The binder, an antibody Fv, covers a largely helical face of an SCP2 sterol-binding domain-containing protein from Myxococcota. The surface is rich in methionine and other nonpolar residues, with a few charged ones among them. Every structure and binding outcome described here is computed, not measured.

Target sequence: MSTPAEIFEKIAAKAAENPSEAHAVDAIFQFDITGDDGGTFVLNMKSDNGGNFLSREPNPNAVATITVDGADWSAMVAGELDPMQAFMGGKIKIDGDMTAAMKLPGLMKLAQ

Starting design: VH: EVQLVESGGGLVQPGGSLRLSCAASGFTFSSYFMNWVRQAPGKGLEWVSYISDSGGVTYYADSVKGRFTISRDNAKNSLYLQMNSLRAEDTAVYYCARLYSKYRGGPSFDHWGQGTLVTVSS VL: DIQLTQSPSSLSASVGDRVTITCQASQDINKYLNWYQQKPGKAPKLLIYDATSLQTGVPSRFSGSGSGTDFTFTISSLQPEDIATYYCQQSGIFPPWTFGGGTKVEIK

Numbering runs sequentially along each chain rather than following an antibody scheme. Binder residues are marked VH or VL, and unmarked residues belong to the target.

## Variant 1

The substitutions are VH Gly56Arg, VH Arg104Ser and VL Phe94Tyr. The glycine grazes Ala24, the arginine forms a salt bridge with Asp95, and the phenylalanine lies against Pro83, Met84, Phe87 and Pro105. In a word, predicted binding is worse, and by far. No reliable pose emerges. Losing the salt bridge or adding a hydroxyl among nonpolar residues could each be costly.

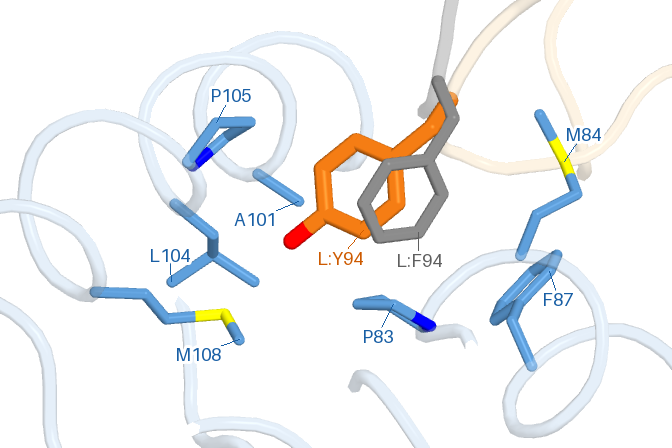
VL Phe94Tyr near Pro83, Met84 and Phe87, with the old side chain gray, the new one orange and target residues blue. The close-ups each come from a single predicted structure, whose polar contacts are dashed; only those that persist from model to model count as bonds in the text.

## Variant 2

VH Ser101Trp replaces a hydrogen-bond partner of Thr99, and VL Asp28Glu lengthens a residue skimming Met88. VL Ile93Val shortens a side chain touching Phe87, Ile94, Met98, Ala101 and Met102. With these, engagement will likely be badly impaired. The binder finds no dependable placement, perhaps because tryptophan overfills the serine's space.

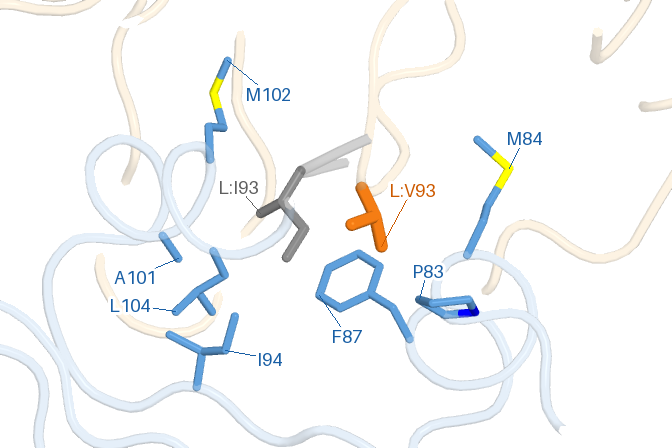
VL Ile93Val near Phe87, Ile94 and Met102, overlaid on the earlier pose.

## Variant 3

VL Ile29Glu alters a CDR-L1 residue that rests on Met88. Predicted binding goes sharply down, with no convincing pose. A carboxylate probably suits neither the methionine nor the loop's own packing.

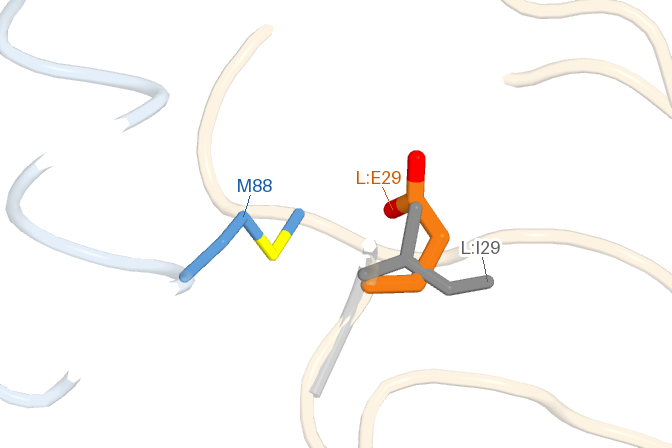
VL Ile29Glu beside Met88, overlaid on the earlier pose.

## Variant 4

VL Ile93Pro changes the CDR-L3 residue lying among Phe87, Ile94, Met98, Ala101 and Met102. With proline present, the binder's hold is expected to tighten, and this becomes the working design.

Proline keeps Phe87, Ile94 and Met98. VL Tyr32 gains Met98 and VL Phe94 gains Leu104, while VL Asn30 lets go of Met88. The compact ring may stiffen the loop in a shape that seats its neighbors well.

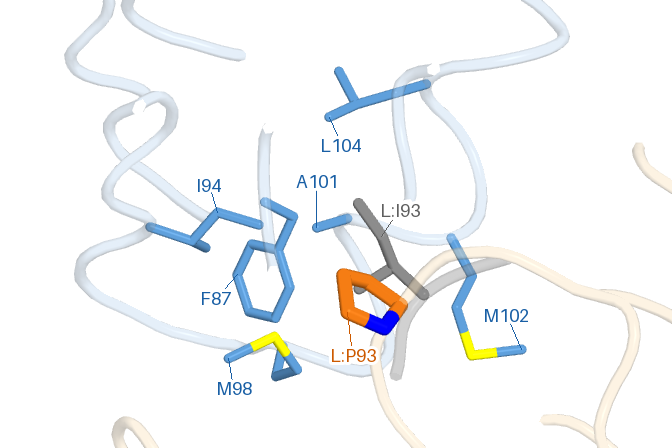
VL Ile93Pro among Phe87, Ile94 and Met98.

## Variant 5

VH Gly106Ser changes a residue just brushing Met98. VL Pro93Phe replaces the new proline, and VL Trp97Leu removes a ring lying on Met102. The result is predicted to grip far less firmly than the working design. No trustworthy pose forms, possibly because both CDR3 loops are reshaped at once.

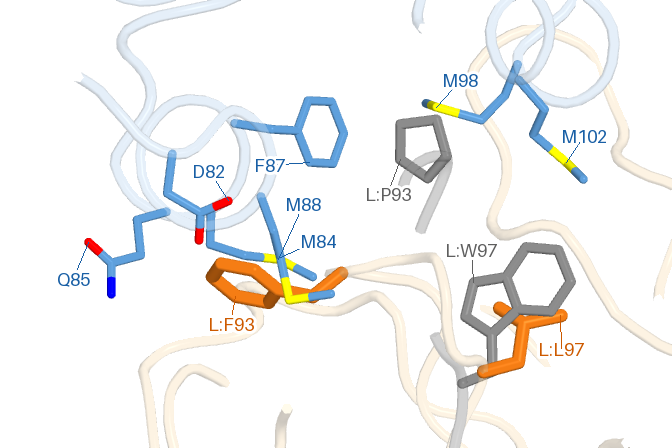
VL Pro93Phe and VL Trp97Leu with Phe87, Met98 and Met102, overlaid on the earlier pose.

## Variant 6

VH Phe33Leu removes a ring touching Thr99, Met102 and Lys103, and VL Tyr32Gly removes one touching Phe87, Met88 and Met98. Computed affinity turns out much lower, and the placement is uncertain. Giving up flat packing surfaces on both chains is a plausible cause.

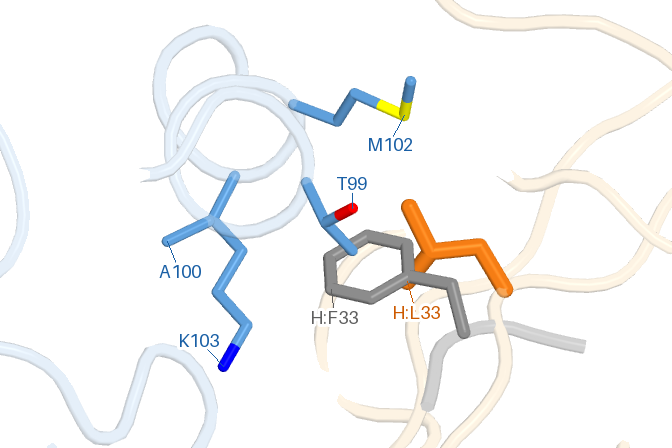
VH Phe33Leu beside Thr99, Met102 and Lys103.

## Variant 7

VH Phe33Asp puts a charge in place of the ring near Lys103, while VL Pro93Phe enlarges the residue against Phe87, Ile94 and Met98. The prediction, summed up, is far worse, without a credible pose. Aspartate might pair with the lysine, but would cover the nearby Met102 poorly. Either substitution could be responsible.

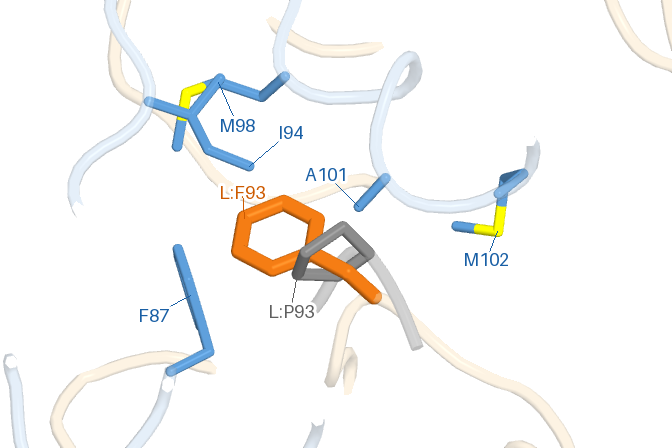
VL Pro93Phe near Phe87, Ile94 and Met98.

## Variant 8

VH Ser101Leu replaces the serine that hydrogen-bonds to Thr99 and its backbone. If the binder takes on leucine, its engagement will likely be severely impaired.

Leucine lies against Met98 and Thr99 without those bonds. VL Gln27 gains a hydrogen bond to Gln85, but VL Ile2, VL Tyr32 and VL Pro93 lose Met84, Met98 and Ile94, respectively. The extra bulk probably disturbs the fit across the interface.

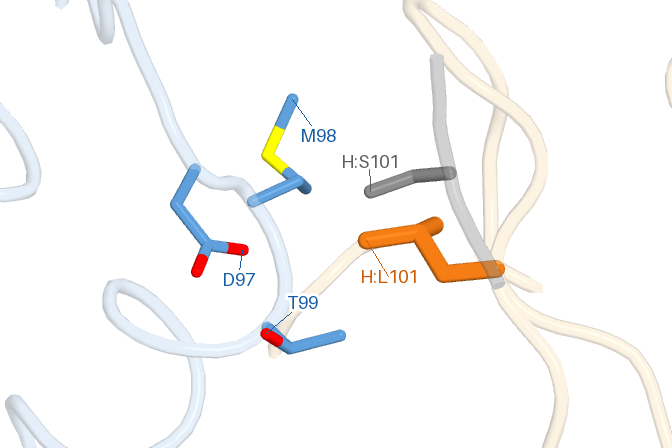
VH Ser101Leu beside Asp97, Met98 and Thr99.

## Variant 9

VH Ser52Arg enlarges a residue at the fringe of Lys103. VL Phe94Val shrinks one nestled among Pro83, Met84, Phe87, Ile92 and Leu104. Modelled binding drops steeply, and no pose is well supported. Arginine may repel the lysine, and valine may leave the nonpolar hollow underfilled.

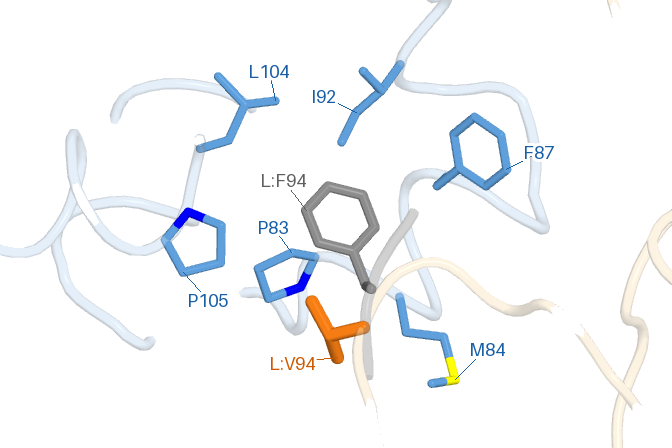
VL Phe94Val among Pro83, Phe87 and Leu104, overlaid on the earlier pose.

## Variant 10

VH Ser101Thr and VH Arg104His change the CDR-H3 partners of Thr99 and Asp95, respectively. With both present, the hold is predicted to loosen.

Threonine touches Met98 but makes no hydrogen bond to Thr99, and histidine has no lasting target contact. Shorter and mostly uncharged, histidine is probably a poor stand-in for the salt bridge, though either loss may contribute.

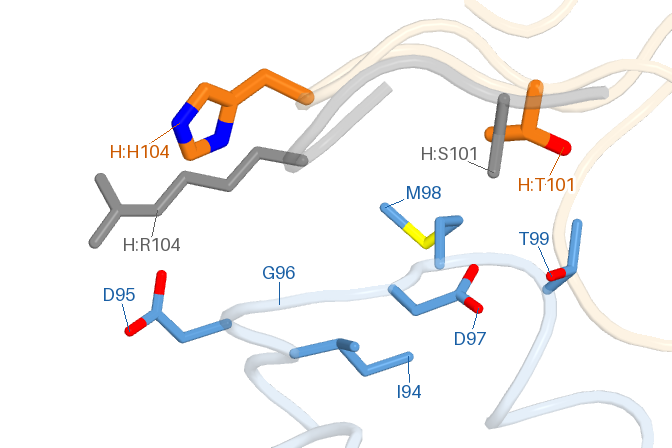
VH Ser101Thr and VH Arg104His near Asp95, Met98 and Thr99.

## Variant 11

VL Ile29Val trims a residue resting on Met88, and VL Ser91Arg enlarges one that only grazes it. The pair yields a far weaker predicted grip and no settled pose. A long, charged arginine may be hard to accommodate in this nonpolar region.

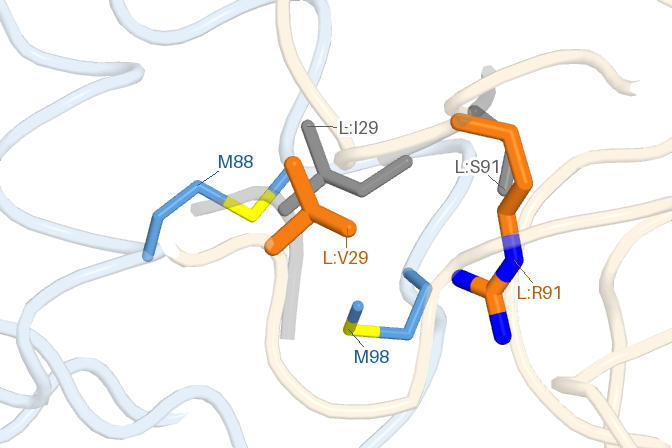
VL Ile29Val and VL Ser91Arg near Met88 and Met98.

## Variant 12

VH Ser101Gln changes the Thr99 partner, VH Pro107Tyr replaces a residue lightly touching Met98, Thr99 and Met102, and VL Pro93Phe enlarges the one against Phe87. Predicted affinity comes out far lower, with no reliable placement. Each adds bulk near Met98, so crowding is a reasonable guess.

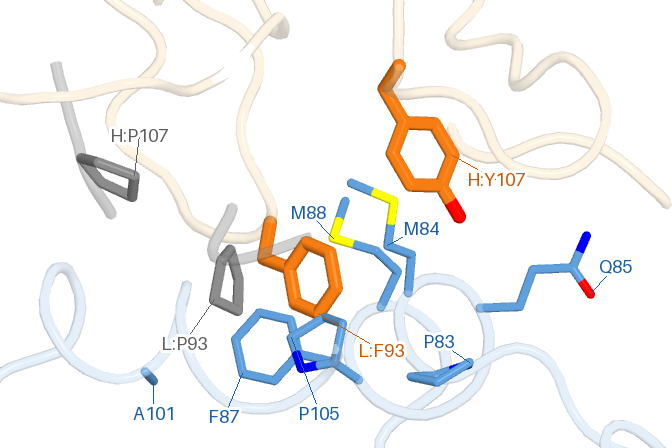
VL Pro93Phe and VH Pro107Tyr with Met84, Phe87 and Met88, overlaid on the earlier pose.

## Variant 13

VH Pro107Ile changes the same lightly touching proline, and VL Trp97Phe shrinks the ring on Met102. In a word, predicted binding is better, and both substitutions join the working design.

Phenylalanine keeps Met102, which isoleucine only brushes. VH Val57 gains Val25, and VL Pro93 and VL Phe94 reach Ala101. VH Ser101 loses a hydrogen bond to Thr99, VL Tyr32 loses Met98, and VL Pro93 loses Ile94. The pair may repack around Met102, but the contacts do not clearly explain the gain.

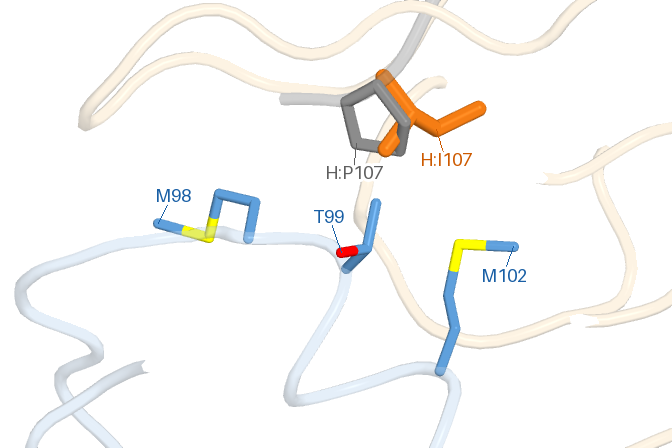
VH Pro107Ile near Met98, Thr99 and Met102.

## Variant 14

VH Tyr50His shortens a residue that lies on Met102 and hydrogen-bonds to its backbone. VH Lys102Arg changes one with no persistent target contact. With these, engagement will likely be greatly impaired.

Histidine keeps the packing but loses the bond, and arginine still makes no stable contact. VH Val57 loses Val25 and Lys103, while VH Tyr59 gains a bond to the Met102 backbone and VH Ser101 one to Asp97. Tyrosine's reach may help seat CDR-H2, though it is not tested alone.

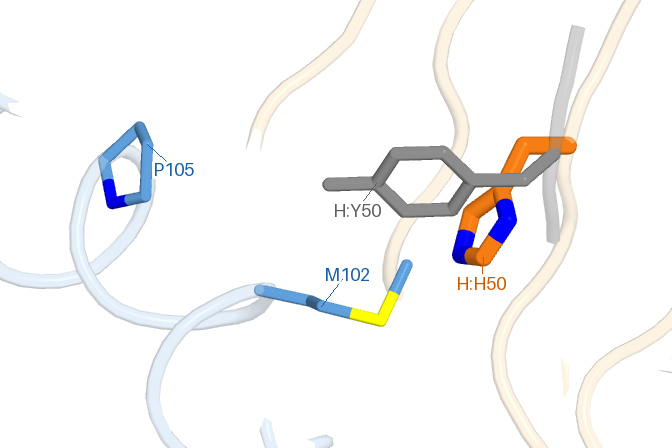
VH Tyr50His near Met102 and Pro105.

## Variant 15

VH Phe33His changes the ring against Thr99, Met102 and Lys103. VH Ser54Asn extends a residue skimming Ala24 and Asp26, and VH Val57Ile enlarges one touching Val25 and Lys103. Predicted binding goes up, and all three are carried forward.

Histidine keeps Thr99 and Lys103, asparagine hydrogen-bonds to the backbone of His23 and Ala24, and isoleucine lies on Ala24 and Lys103. VH Tyr59 takes over the Met102 backbone bond from VH Tyr50. The longer CDR-H2 side chains plausibly anchor this edge, but the credit belongs to the set.

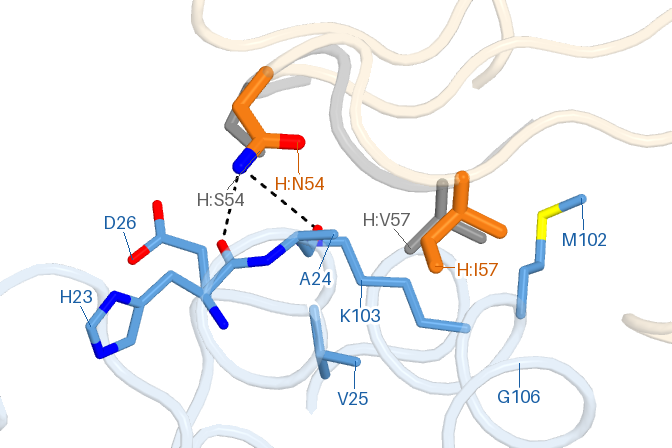
VH Val57Ile and VH Ser54Asn near His23, Ala24 and Lys103.

## Variant 16

VH Leu99Tyr enlarges a residue on Thr99 and Met102, and VL Pro93Phe enlarges one on Phe87 and Met98. VL Phe94Leu removes the ring from the hollow between Pro83 and Pro105. With these in place, the hold is expected to loosen greatly. No convincing pose appears, perhaps because snug sites are overfilled while the hollow is underfilled.

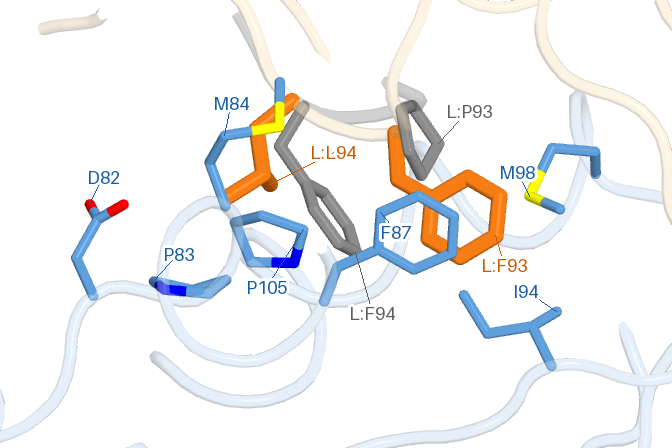
VL Phe94Leu and VL Pro93Phe near Pro83, Phe87 and Met98, overlaid on the earlier pose.

## Variant 17

VH Tyr59Ala removes a side chain that bonds to the Met102 backbone and touches Pro105. VH Ser101Thr changes a residue now only grazing Met98 and Thr99, and VL Tyr32Lys replaces the ring on Phe87 and Met88. This binder is predicted to grip far less firmly than the working design.

It adopts a different pose, with threonine on Met88 and neither alanine nor lysine holding a contact. Losing a tyrosine from each chain probably undermines the original orientation.

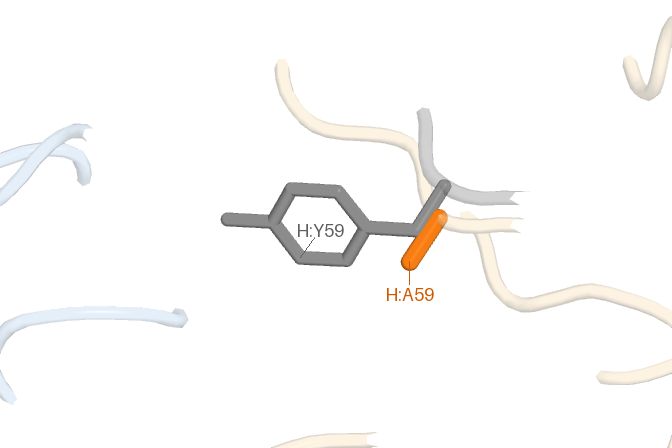
VH Tyr59Ala with the old binder overlaid on the new pose, and no target residue near enough to draw.

## The resulting design

The best design is variant 15, predicted to bind far better than the start and with a confidently modelled interface. It carries VH Phe33His, Ser54Asn, Val57Ile and Pro107Ile, along with VL Ile93Pro and Trp97Phe.

Final design: VH: EVQLVESGGGLVQPGGSLRLSCAASGFTFSSYHMNWVRQAPGKGLEWVSYISDNGGITYYADSVKGRFTISRDNAKNSLYLQMNSLRAEDTAVYYCARLYSKYRGGISFDHWGQGTLVTVSS VL: DIQLTQSPSSLSASVGDRVTITCQASQDINKYLNWYQQKPGKAPKLLIYDATSLQTGVPSRFSGSGSGTDFTFTISSLQPEDIATYYCQQSGPFPPFTFGGGTKVEIK

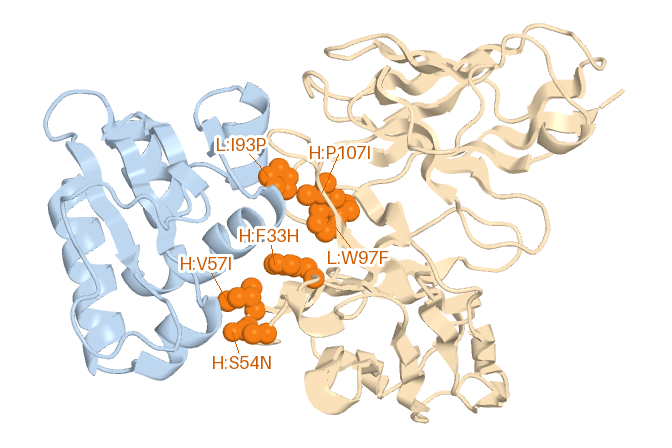
The whole final complex, with the target pale blue, the binder pale orange and side chains that differ from the start as orange spheres.

The predictions favor nonpolar cover over Met84, Phe87, Met88, Met98 and Met102. VL Phe94 fills the hollow, compact VL Pro93 sits beside it, and VL Ile29 and VL Tyr32 cover Met88. Around Met102 and Met98, they favor rings at VH Tyr50 and VL Phe97 and aliphatic side chains at VH Leu99 and VH Ile107.

They also favor polar anchors: VH Arg104 and VH Tyr103 on Asp95, VH Asp53 on Lys103, and VH Asn54 and VH Tyr59 on target backbone. VH His33 and VH Ile57 pack against Lys103.

The clearest things to avoid, each tested alone, are a negative charge at VL 29 and leucine's bulk at VH 101. Phenylalanine at VL 93, any replacement of VL Phe94 or VH Arg104, and loss of the interface tyrosines also accompany weaker predicted binding, but only in combinations, so those cautions are less certain.